Engineer: The target is a bacterial histidine triad (HIT) protein, and the binder is a nanobody. Here are both sequences, each numbered sequentially along the chain shown.

Target: MPERFVLHPQLAADTFAVKELSLCRLVAMNCRAVPWLILVPRIAGAREIIDLAAAEQQQLIIEIALVSRLLQTEFKPDKINVAALGNVVPQLHVHIIARFTHDAAWPKPVWGNVNIEPYKPEDAEAFLNRLLNSKLLS

Starting nanobody: QVQLVESGGGLVQPGGSLRLSCVDSRSLNDNVTLNWYRQAPGKERELVAALFSGGITVYADSVKGRFTISRDNAKNTVYLQMRDLKPEDTAVYYCNLIYVLEDSGDPWGQGTQVTVSS

Backbone model:
């Protein structure tokens, strides 16, 4: 059976496709509440981290660290949250979220505690510009 | 079999204009992120422009106000309109497409050379 990576439609609908990394597609959540990035390993059928080969698991953590440094450098958050949930969208995806003591959900996780409100176009442009012009993504 | 071809480069004087084209074997749709990158000799590849689904655009600071990214879905083509060209714009320009719902295959073409010189 041929298998190929296809991004889950819900992830596609909720995000901007920012860049292909070595393992993951980097996407940005269209939610103005906080800077919210997602890494999706481009491995067909992957649901859990343990579905990845050992080298792929190592590469995933490298890319999580890269995106964490990007968020730290560009947004200077009080904390970075890293989570993989998957109850609604079972395709393996890892959230990396810049958190601020002043954000709408602090100290709670964002799930159930922020309004999912899209960026206004000008704000989306500014946000995506910060990401794409970062040397960390070059 | 994804095949991506850039064209439209050439030699131009400072202050001149060029329009680059990028044609892909797949049909463009509303779920594609479109990128132009450039690479000068001895330098790292850098973003020039991006066009996201929904019409949001991003430009490198060095080209804002001078370059415009656009698309024509009927012709399956992505454009980069370059105006007020400067010697520092000299580079090979590459198109890169992310097909959001599909595996993009990570295709890069050969690029198209832009040389700005008198």
């Amino acid at each position: 059976m041929p298998e190929r990576f296809v991004l889950h439609p819900q992830l596609a609908a909720d995000t901007f496709a920012v860049k292909e990394l070595s393992l993951c597609r980097l996407v940005a959540m269209n939610c103005r509440a906080v800077p919210w990035l997602i890494l999706v390993p481009r491995i067909a059928g992957a649901r859990e981290i343990i579905d990845l080969a050992a080298a792929e698991q190592q590469q995933l953590i490298i890319e999580i660290a890269l995106v964490s440094r990007l968020l730290q450098t560009e947004f200077k958050p009080d904390k970075i949250n890293v989570a993989a949930l998957g109850n609604v969208v079972p395709q393996l995806h890892v959230h990396i979220i810049a958190r601020f003591t002043h954000d709408a959900a602090w100290p709670k996780p964002v799930w159930g505690n922020v309004n999912i409100e899209p960026y206004k176009p000008e704000d989306a442009e500014a946000f995506l510009n910060r990401l794409l012009n970062s040397k960390l993504l070059s | 079999q994804v095949q991506l071809v850039e064209s439209g480069g050439g030699l131009v004087q400072p202050g001149g204009s060029l329009r680059l084209s990028c044609v892909d074997s797949r049909s463009l749709n509303d779920n594609v992120t479109l990128n132009w990158y450039r690479q000068a000799p001895g330098k790292e590849r850098e973003l020039v422009a991006a066009l996201f689904s929904g019409g949001i655009t991003v430009y490198a600071d060095s080209v804002k106000g001078r370059f415009t990214i656009s698309r024509d879905n009927a012709k399956n083509t992505v454009y980069l309109q370059m105006r007020d060209l400067k010697p520092e714009d000299t580079a090979v320009y590459y198109c890169n497409l992310i097909y959001v719902l599909e595996d993009s295959g990570d295709p890069w073409g050969q690029g198209t050379q832009v040389t700005v010189s008198s």

Analyst: Structures and outcomes here are computed, not measured: each reported effect rests on how a structure prediction model rates the interface.

Engineer: The first variant carries one mutation, Ser104 to Asn, in the third binding loop, CDR3. What does it do?

Analyst: The predicted effect is close to nil, so the parent stays as it is. Ser104 only grazes the target's Glu20 and Arg25, and Asn104 does the same. Both side chains are small, polar and uncharged, which probably explains why little changes.

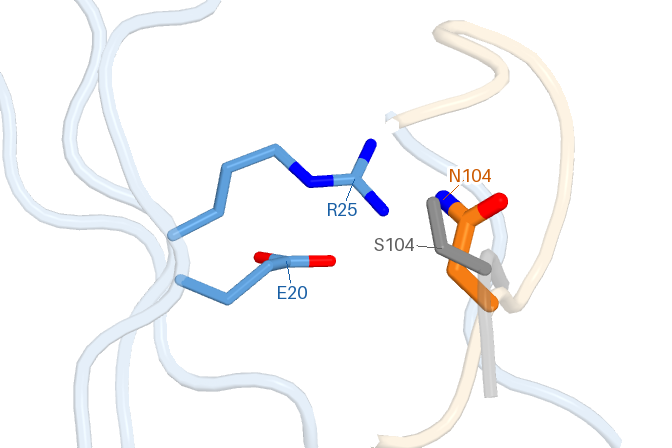
Ser104 to Asn, with the old side chain in gray, the new one in orange and the target's Glu20 and Arg25 in blue. Here and below, any dashes link polar atoms that lie close in one sampled model; a bond that most other predictions lack is treated as absent in the text.

Engineer: Next, three mutations together: Thr57 to Tyr in CDR2, and Leu101 to Phe and Glu102 to Tyr in CDR3.

Analyst: This combination is predicted to strengthen binding, and it becomes the new parent. Leu101 sits loosely near the target's Val6, Leu7, Pro9 and Ala12; Phe101 packs against Ala12 and pairs backbone to backbone with Leu7. At 102, the backbone hydrogen bond to the target's Arg25 is kept, while the new Tyr side chain also packs on Arg4 and Val6. Position 57 still only brushes Glu125. Larger aromatic side chains probably suit this greasy stretch of the target, but the mutations came together, so none can be credited alone.

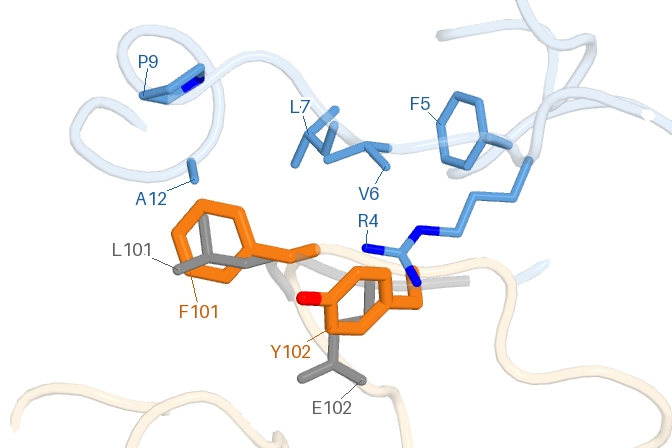
Leu101 to Phe and Glu102 to Tyr, near the target's Arg4, Phe5, Val6, Leu7, Pro9 and Ala12.

Engineer: On that parent, what follows from Phe52 to Leu and Tyr57 to Pro in CDR2, with Tyr99 to Met in CDR3?

Analyst: Computed binding goes down sharply, and the parent is kept. In the parent, Phe52 packs on the target's Phe16, Ala17, Val18, Leu128 and Leu132, while the backbone of Tyr99 bonds to Arg25. The model finds no reliable placement for the variant, so there are no new contacts to compare. Pro57 may disturb the loop, since proline restricts the backbone, but the mutations can't be separated.

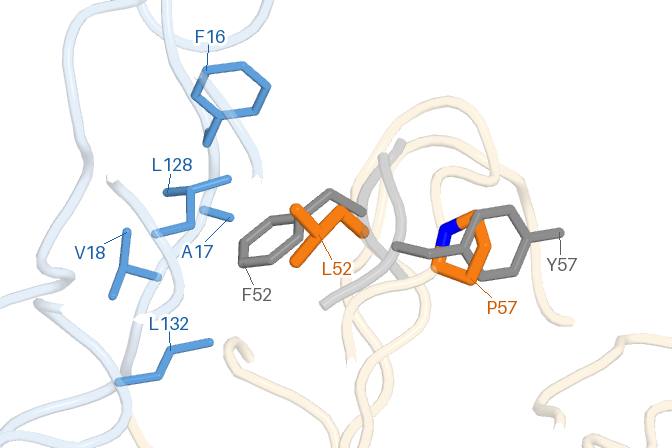
Phe52 to Leu and Tyr57 to Pro, laid onto the earlier design's pose, with the target's Phe16, Ala17, Val18, Leu128 and Leu132.

Engineer: And a single mutation in CDR3, Asp103 to Tyr?

Analyst: No clear change in binding is expected, and the parent stands. Asp103 forms a salt bridge with the target's Arg42 but also lies near Glu20, which carries the same negative charge. Tyr103 gives up the salt bridge and packs on both residues instead. Losing an attraction and a repulsion together may roughly balance out.

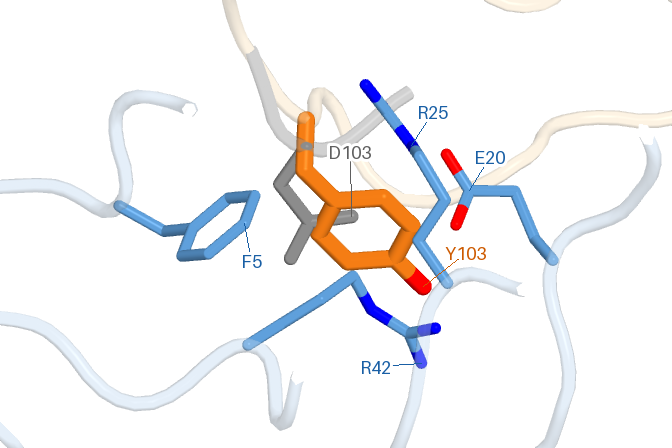
Asp103 to Tyr, with the target's Phe5, Glu20, Arg25 and Arg42.

Engineer: The next variant combines Ile56 to Met in CDR2 with Ile98 to Phe and Val100 to Asp in CDR3.

Analyst: It is expected to hurt badly, so nothing is carried forward. The parent's Ile56 packs on the target's Pro121, Ala124 and Glu125; Ile98 lies against Ala17, Lys19, Glu20 and Arg25; and Val100 packs on Ala12 while its backbone bonds to Arg25. The variant has no trustworthy modelled position. A charged Asp is a doubtful replacement for a greasy Val beside Ala12, though the other two mutations may matter as much.

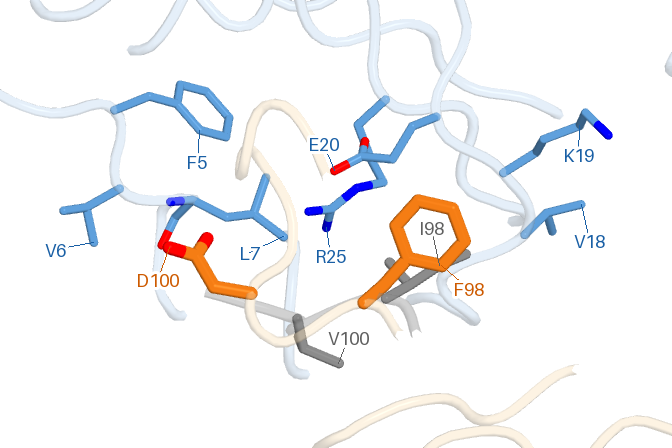
Ile98 to Phe and Val100 to Asp, laid onto the earlier design's pose, with the target's Phe5, Val6, Leu7, Val18, Lys19, Glu20 and Arg25.

Engineer: What about Tyr59 to Phe, at the end of CDR2?

Analyst: Computed binding barely moves, and the parent remains. The listed contact at 59 is a hydrogen bond from the binder's backbone to the target's Asn129, and it survives. Phe keeps the aromatic ring and loses only the hydroxyl, which apparently matters little here.

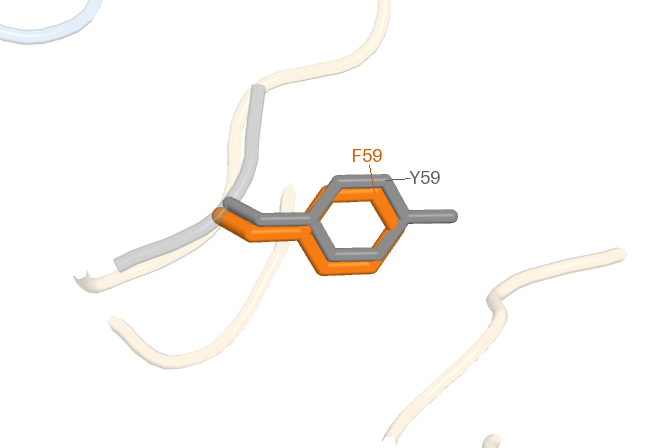
Tyr59 to Phe, where no target residue is close enough to be drawn.

Engineer: Back to position 52 in CDR2, this time alone: Phe52 to Tyr.

Analyst: This mutation is predicted to weaken binding, and the parent keeps its Phe. Tyr52 still packs on the target's Phe16, Leu128 and Leu132, but no longer on Ala17 or Val18. Elsewhere, the binder's Glu44 loses a hydrogen bond to the target's Ser138. The likely reason is polarity: Tyr brings a hydroxyl into mostly greasy surroundings.

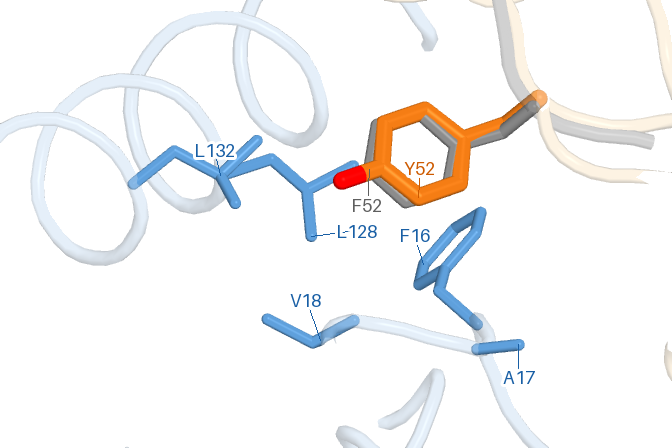
Phe52 to Tyr, with the target's Phe16, Ala17, Val18, Leu128 and Leu132.

Engineer: Then a combination: Tyr57 to Phe in CDR2, with Tyr99 to Val and Ser104 to Thr in CDR3.

Analyst: The predicted effect is negative, so the parent is unchanged. Position 57 goes on grazing the target's Glu125, and the backbone bond from 99 to Arg25 holds. The local difference is at 104: in this parent, Ser104 packs on Glu20 and bonds to it through both backbone and side chain, whereas Thr104 keeps only the backbone bond. That loss may contribute, but the variant doesn't isolate it.

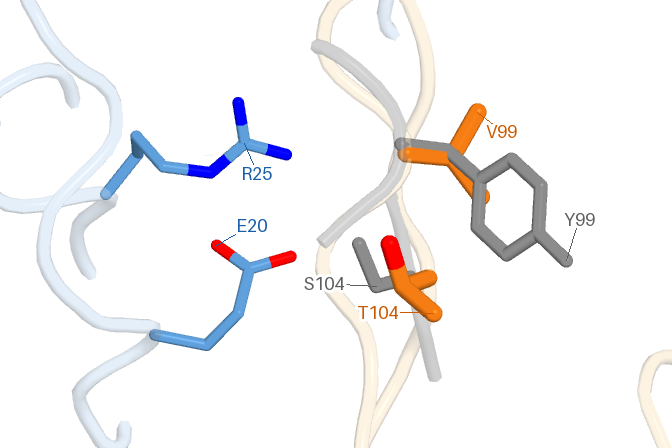
Tyr99 to Val and Ser104 to Thr, with the target's Glu20 and Arg25.

Engineer: Position 52 again: Phe52 to Val?

Analyst: Binding is predicted to stay about level, which leaves the parent in place. Val52 reaches only the target's Phe16 and Leu128, fewer partners than Phe52 has. Nearby, Leu47 gains contacts with Asn133, and Ile56 now touches Leu128. Val is smaller but still greasy, which may be why it is tolerated where the more polar Tyr is not.

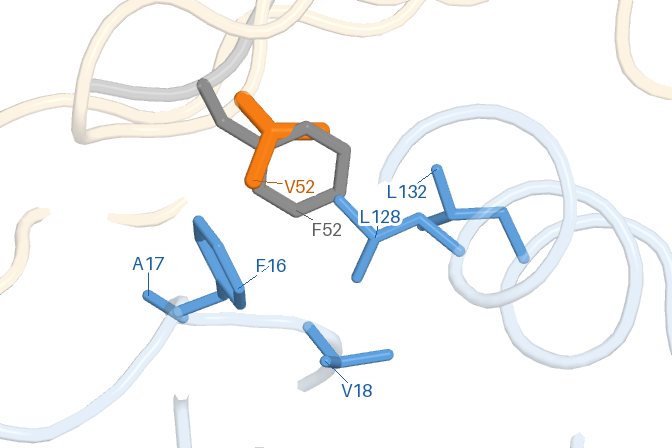
Phe52 to Val, with the target's Phe16, Ala17, Val18, Leu128 and Leu132.

Engineer: Now three neighbors in CDR3 change at once: Ile98 to His, Tyr99 to Asp and Val100 to Tyr.

Analyst: A large loss of binding is predicted, and the parent is retained. Ile98 and Val100 supply greasy contacts, to the target's Ala17 and Ala12 among others, and the backbones of Tyr99 and Val100 both bond to Arg25. With no dependable pose for the variant, the contacts can't show which mutation does the damage.

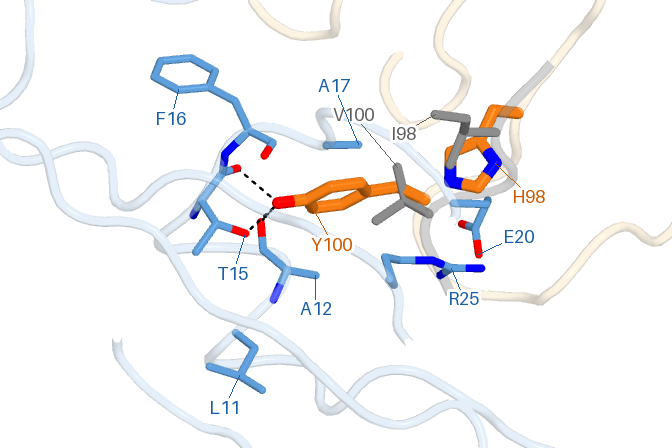
Ile98 to His and Val100 to Tyr, with the target's Leu11, Ala12, Thr15, Phe16, Ala17, Glu20 and Arg25.

Engineer: What if Ser104 in CDR3 becomes Gly, with nothing else altered?

Analyst: Computed binding goes down, so Ser104 stays in the parent. Ser104 packs on the target's Glu20 and holds it with backbone and side-chain hydrogen bonds; Gly104 only grazes it. Gly has no side chain to make the polar contact, the probable reason for the loss.

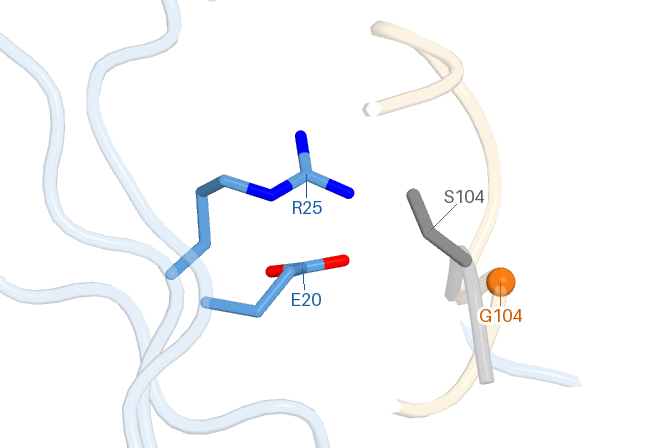
Ser104 to Gly, with the target's Glu20 and Arg25.

Engineer: Another CDR3 combination: Ile98 to Val, Tyr102 to Gln and Ser104 to Asn.

Analyst: This one is predicted to weaken binding severely; the parent does not change. Val98 keeps the target's Glu20 and Arg25 but loses Ala17 and Lys19. Gln102 keeps its backbone bond to Arg25 but no longer packs on Arg4 and Val6. Asn104 still bonds to Glu20 through its side chain, without the backbone bond. Phe101 also loses its backbone pairing with Leu7. Thinner greasy packing is a plausible cause, shared among mutations that can't be told apart.

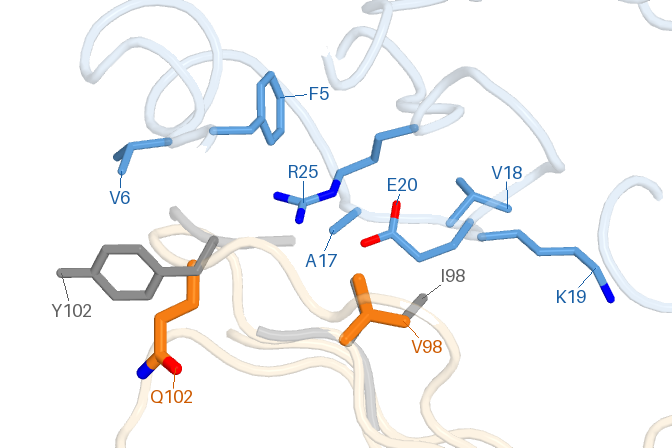
Ile98 to Val and Tyr102 to Gln, with the target's Phe5, Val6, Ala17, Val18, Lys19, Glu20 and Arg25.

Engineer: Next, Ile56 to Leu in CDR2.

Analyst: It is expected to help, and Leu56 joins the parent. Ile56 packs on the target's Pro121, Ala124 and Glu125. Leu56 keeps the first two and exchanges Glu125 for Phe16. Around it, the backbone of Tyr59 gains a bond to Glu125, while Thr33 loses its hydrogen bond to the backbone of Ala17. Leu is as greasy as Ile but differently branched, which may let it meet Phe16 better.

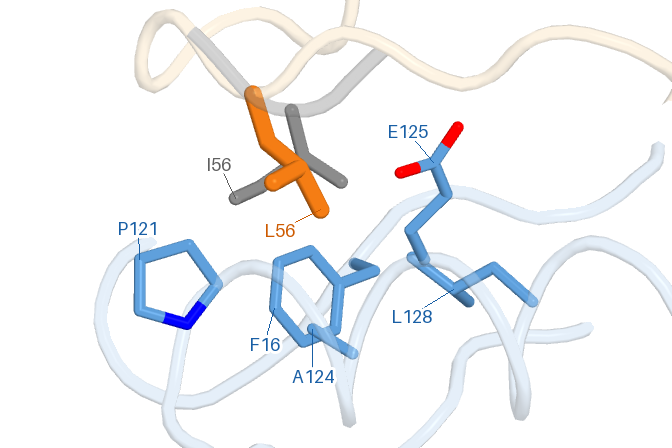
Ile56 to Leu, with the target's Phe16, Pro121, Ala124, Glu125 and Leu128.

Engineer: On this updated parent, consider Asn35 to Trp in CDR1, Val58 to Tyr in CDR2 and Ile98 to Glu in CDR3.

Analyst: The predicted effect is strongly negative, and the parent holds. Asn35 lightly touches the target's Leu132, Val58 packs on Glu125, Leu128 and Asn129, and Ile98 packs on Ala17, Val18, Lys19 and Arg25. The variant can't be placed with confidence. Trp and Tyr are much bulkier than the residues they replace and may not fit, but the charged Glu98 could equally be to blame.

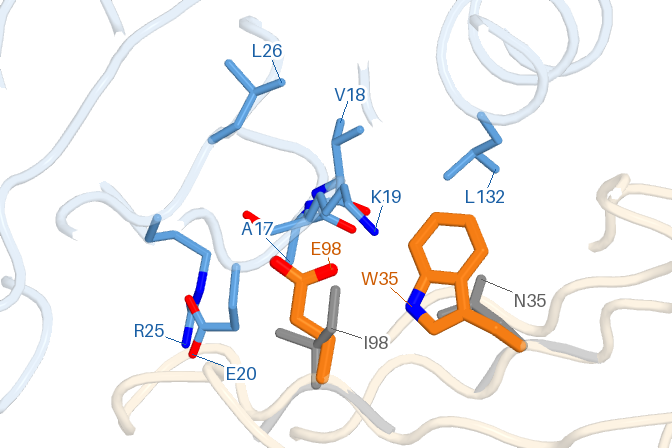
Asn35 to Trp and Ile98 to Glu, laid onto the earlier design's pose, with the target's Ala17, Val18, Lys19, Glu20, Arg25, Leu26 and Leu132.

Engineer: And Tyr102 to Gly in CDR3, on its own?

Analyst: Binding is predicted to weaken, so Tyr102 remains. The backbone bond from 102 to the target's Arg25 survives, but the packing on Val6 disappears. Phe101 loses its backbone pairing with Leu7, and Asp103 no longer packs on Arg42. The missing aromatic side chain is the likely root of the loss.

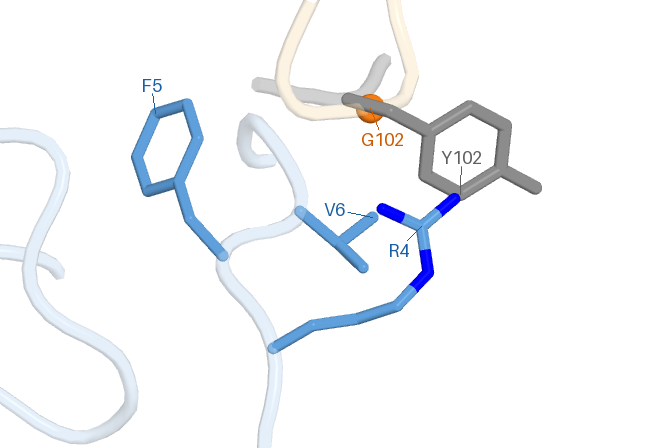
Tyr102 to Gly, with the target's Arg4, Phe5 and Val6.

Engineer: Position 104 once more: Ser104 to Lys?

Analyst: Computed binding falls a long way, and the parent keeps Ser. All of Ser104's contacts with the target's Glu20 go, and Lys104 settles on nothing in their place. Opposite charges might have suggested an attraction to Glu20, but the model shows none. The long side chain may simply suit this spot less than a small one.

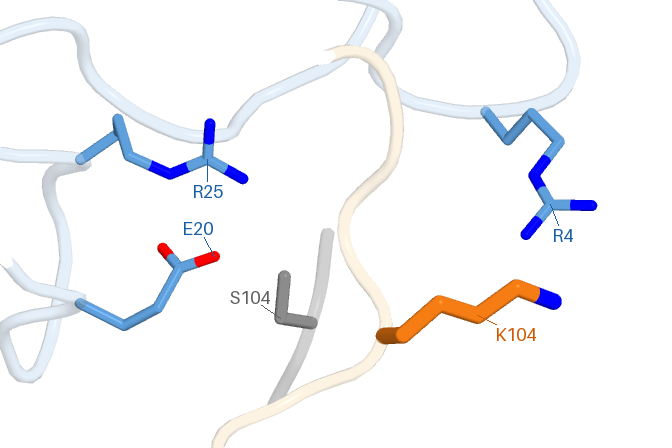
Ser104 to Lys, with the target's Arg4, Glu20 and Arg25.

Engineer: Tyr59 to Leu, in CDR2?

Analyst: That is expected to hurt, so the parent is unaltered. The backbone of Tyr59 bonds to the target's Glu125 and Asn129; with Leu59, only the Asn129 bond remains. Phe was tolerated here in the earlier parent, so an aromatic ring may be what the position needs.

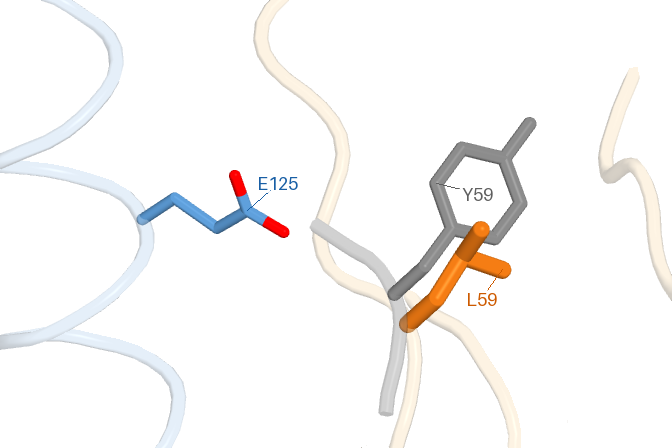
Tyr59 to Leu, with the target's Glu125.

Engineer: One more combination: Thr33 to Ser in CDR1, with Phe101 to Gly and Ser104 to Gly in CDR3.

Analyst: Binding is predicted to drop heavily, and the parent stays. Thr33 only brushes the target's Ala17, but Phe101 packs on Ala12 and pairs with Leu7, and Ser104 holds Glu20. The model gives no firm pose for the variant. Gly104 alone was already predicted to hurt in the earlier parent; losing the aromatic side chain at 101 may add to that, though this isn't isolated.

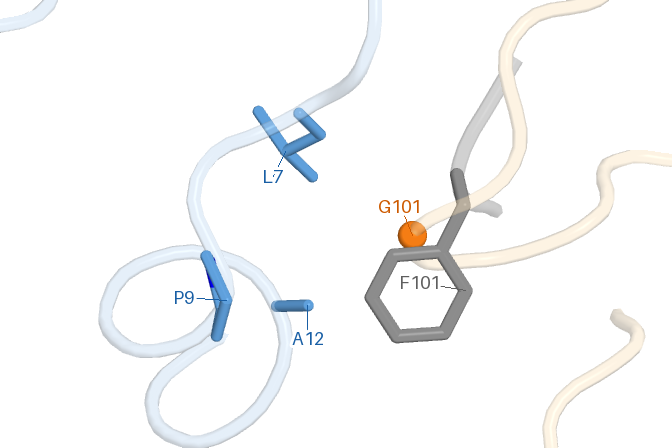
Phe101 to Gly, with the target's Leu7, Pro9 and Ala12.

Engineer: So which design finishes as the best?

Analyst: The parent carrying Leu56, Tyr57, Phe101 and Tyr102. Its computed binding is far above that of the starting nanobody.

Final nanobody: QVQLVESGGGLVQPGGSLRLSCVDSRSLNDNVTLNWYRQAPGKERELVAALFSGGLYVYADSVKGRFTISRDNAKNTVYLQMRDLKPEDTAVYYCNLIYVFYDSGDPWGQGTQVTVSS

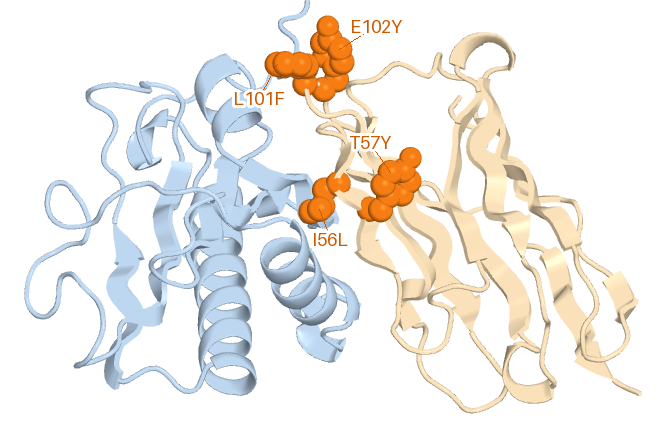
The whole final complex, with the target in pale blue, the binder in pale orange and the side chains that differ from the start as orange spheres.

Engineer: What does this target want from a binder?

Analyst: The predictions favor two linked areas. In the first, CDR2 meets the target's greasy helix surface and Phe16. Position 52 should be greasy: Phe and Val come out level, and Tyr is worse. Leu is favored over Ile at 56. Position 59 seems to want an aromatic residue, since Phe matches Tyr but Leu does not, although those two tests used different parents.

In the second, CDR3 runs along the target's Phe5 to Leu7, Ala12, Glu20 and Arg25. Tyr is favored over Gly at 102, where the side chain packs on Val6. Phe101 belongs to a helpful combination, but its own share is unknown. At 104, a small polar Ser holding Glu20 is favored, while Gly and especially Lys are predicted to hurt. Position 103 is more forgiving, accepting either Asp or Tyr.

Ile98, Tyr99 and Val100 are best left alone for now. Every variant that changes them is predicted to do worse, but always alongside other mutations, so the blame remains shared. What to avoid, then, is a polar group at 52, a missing side chain at 102 or 104, a long charged one at 104, and several simultaneous changes in the middle of CDR3.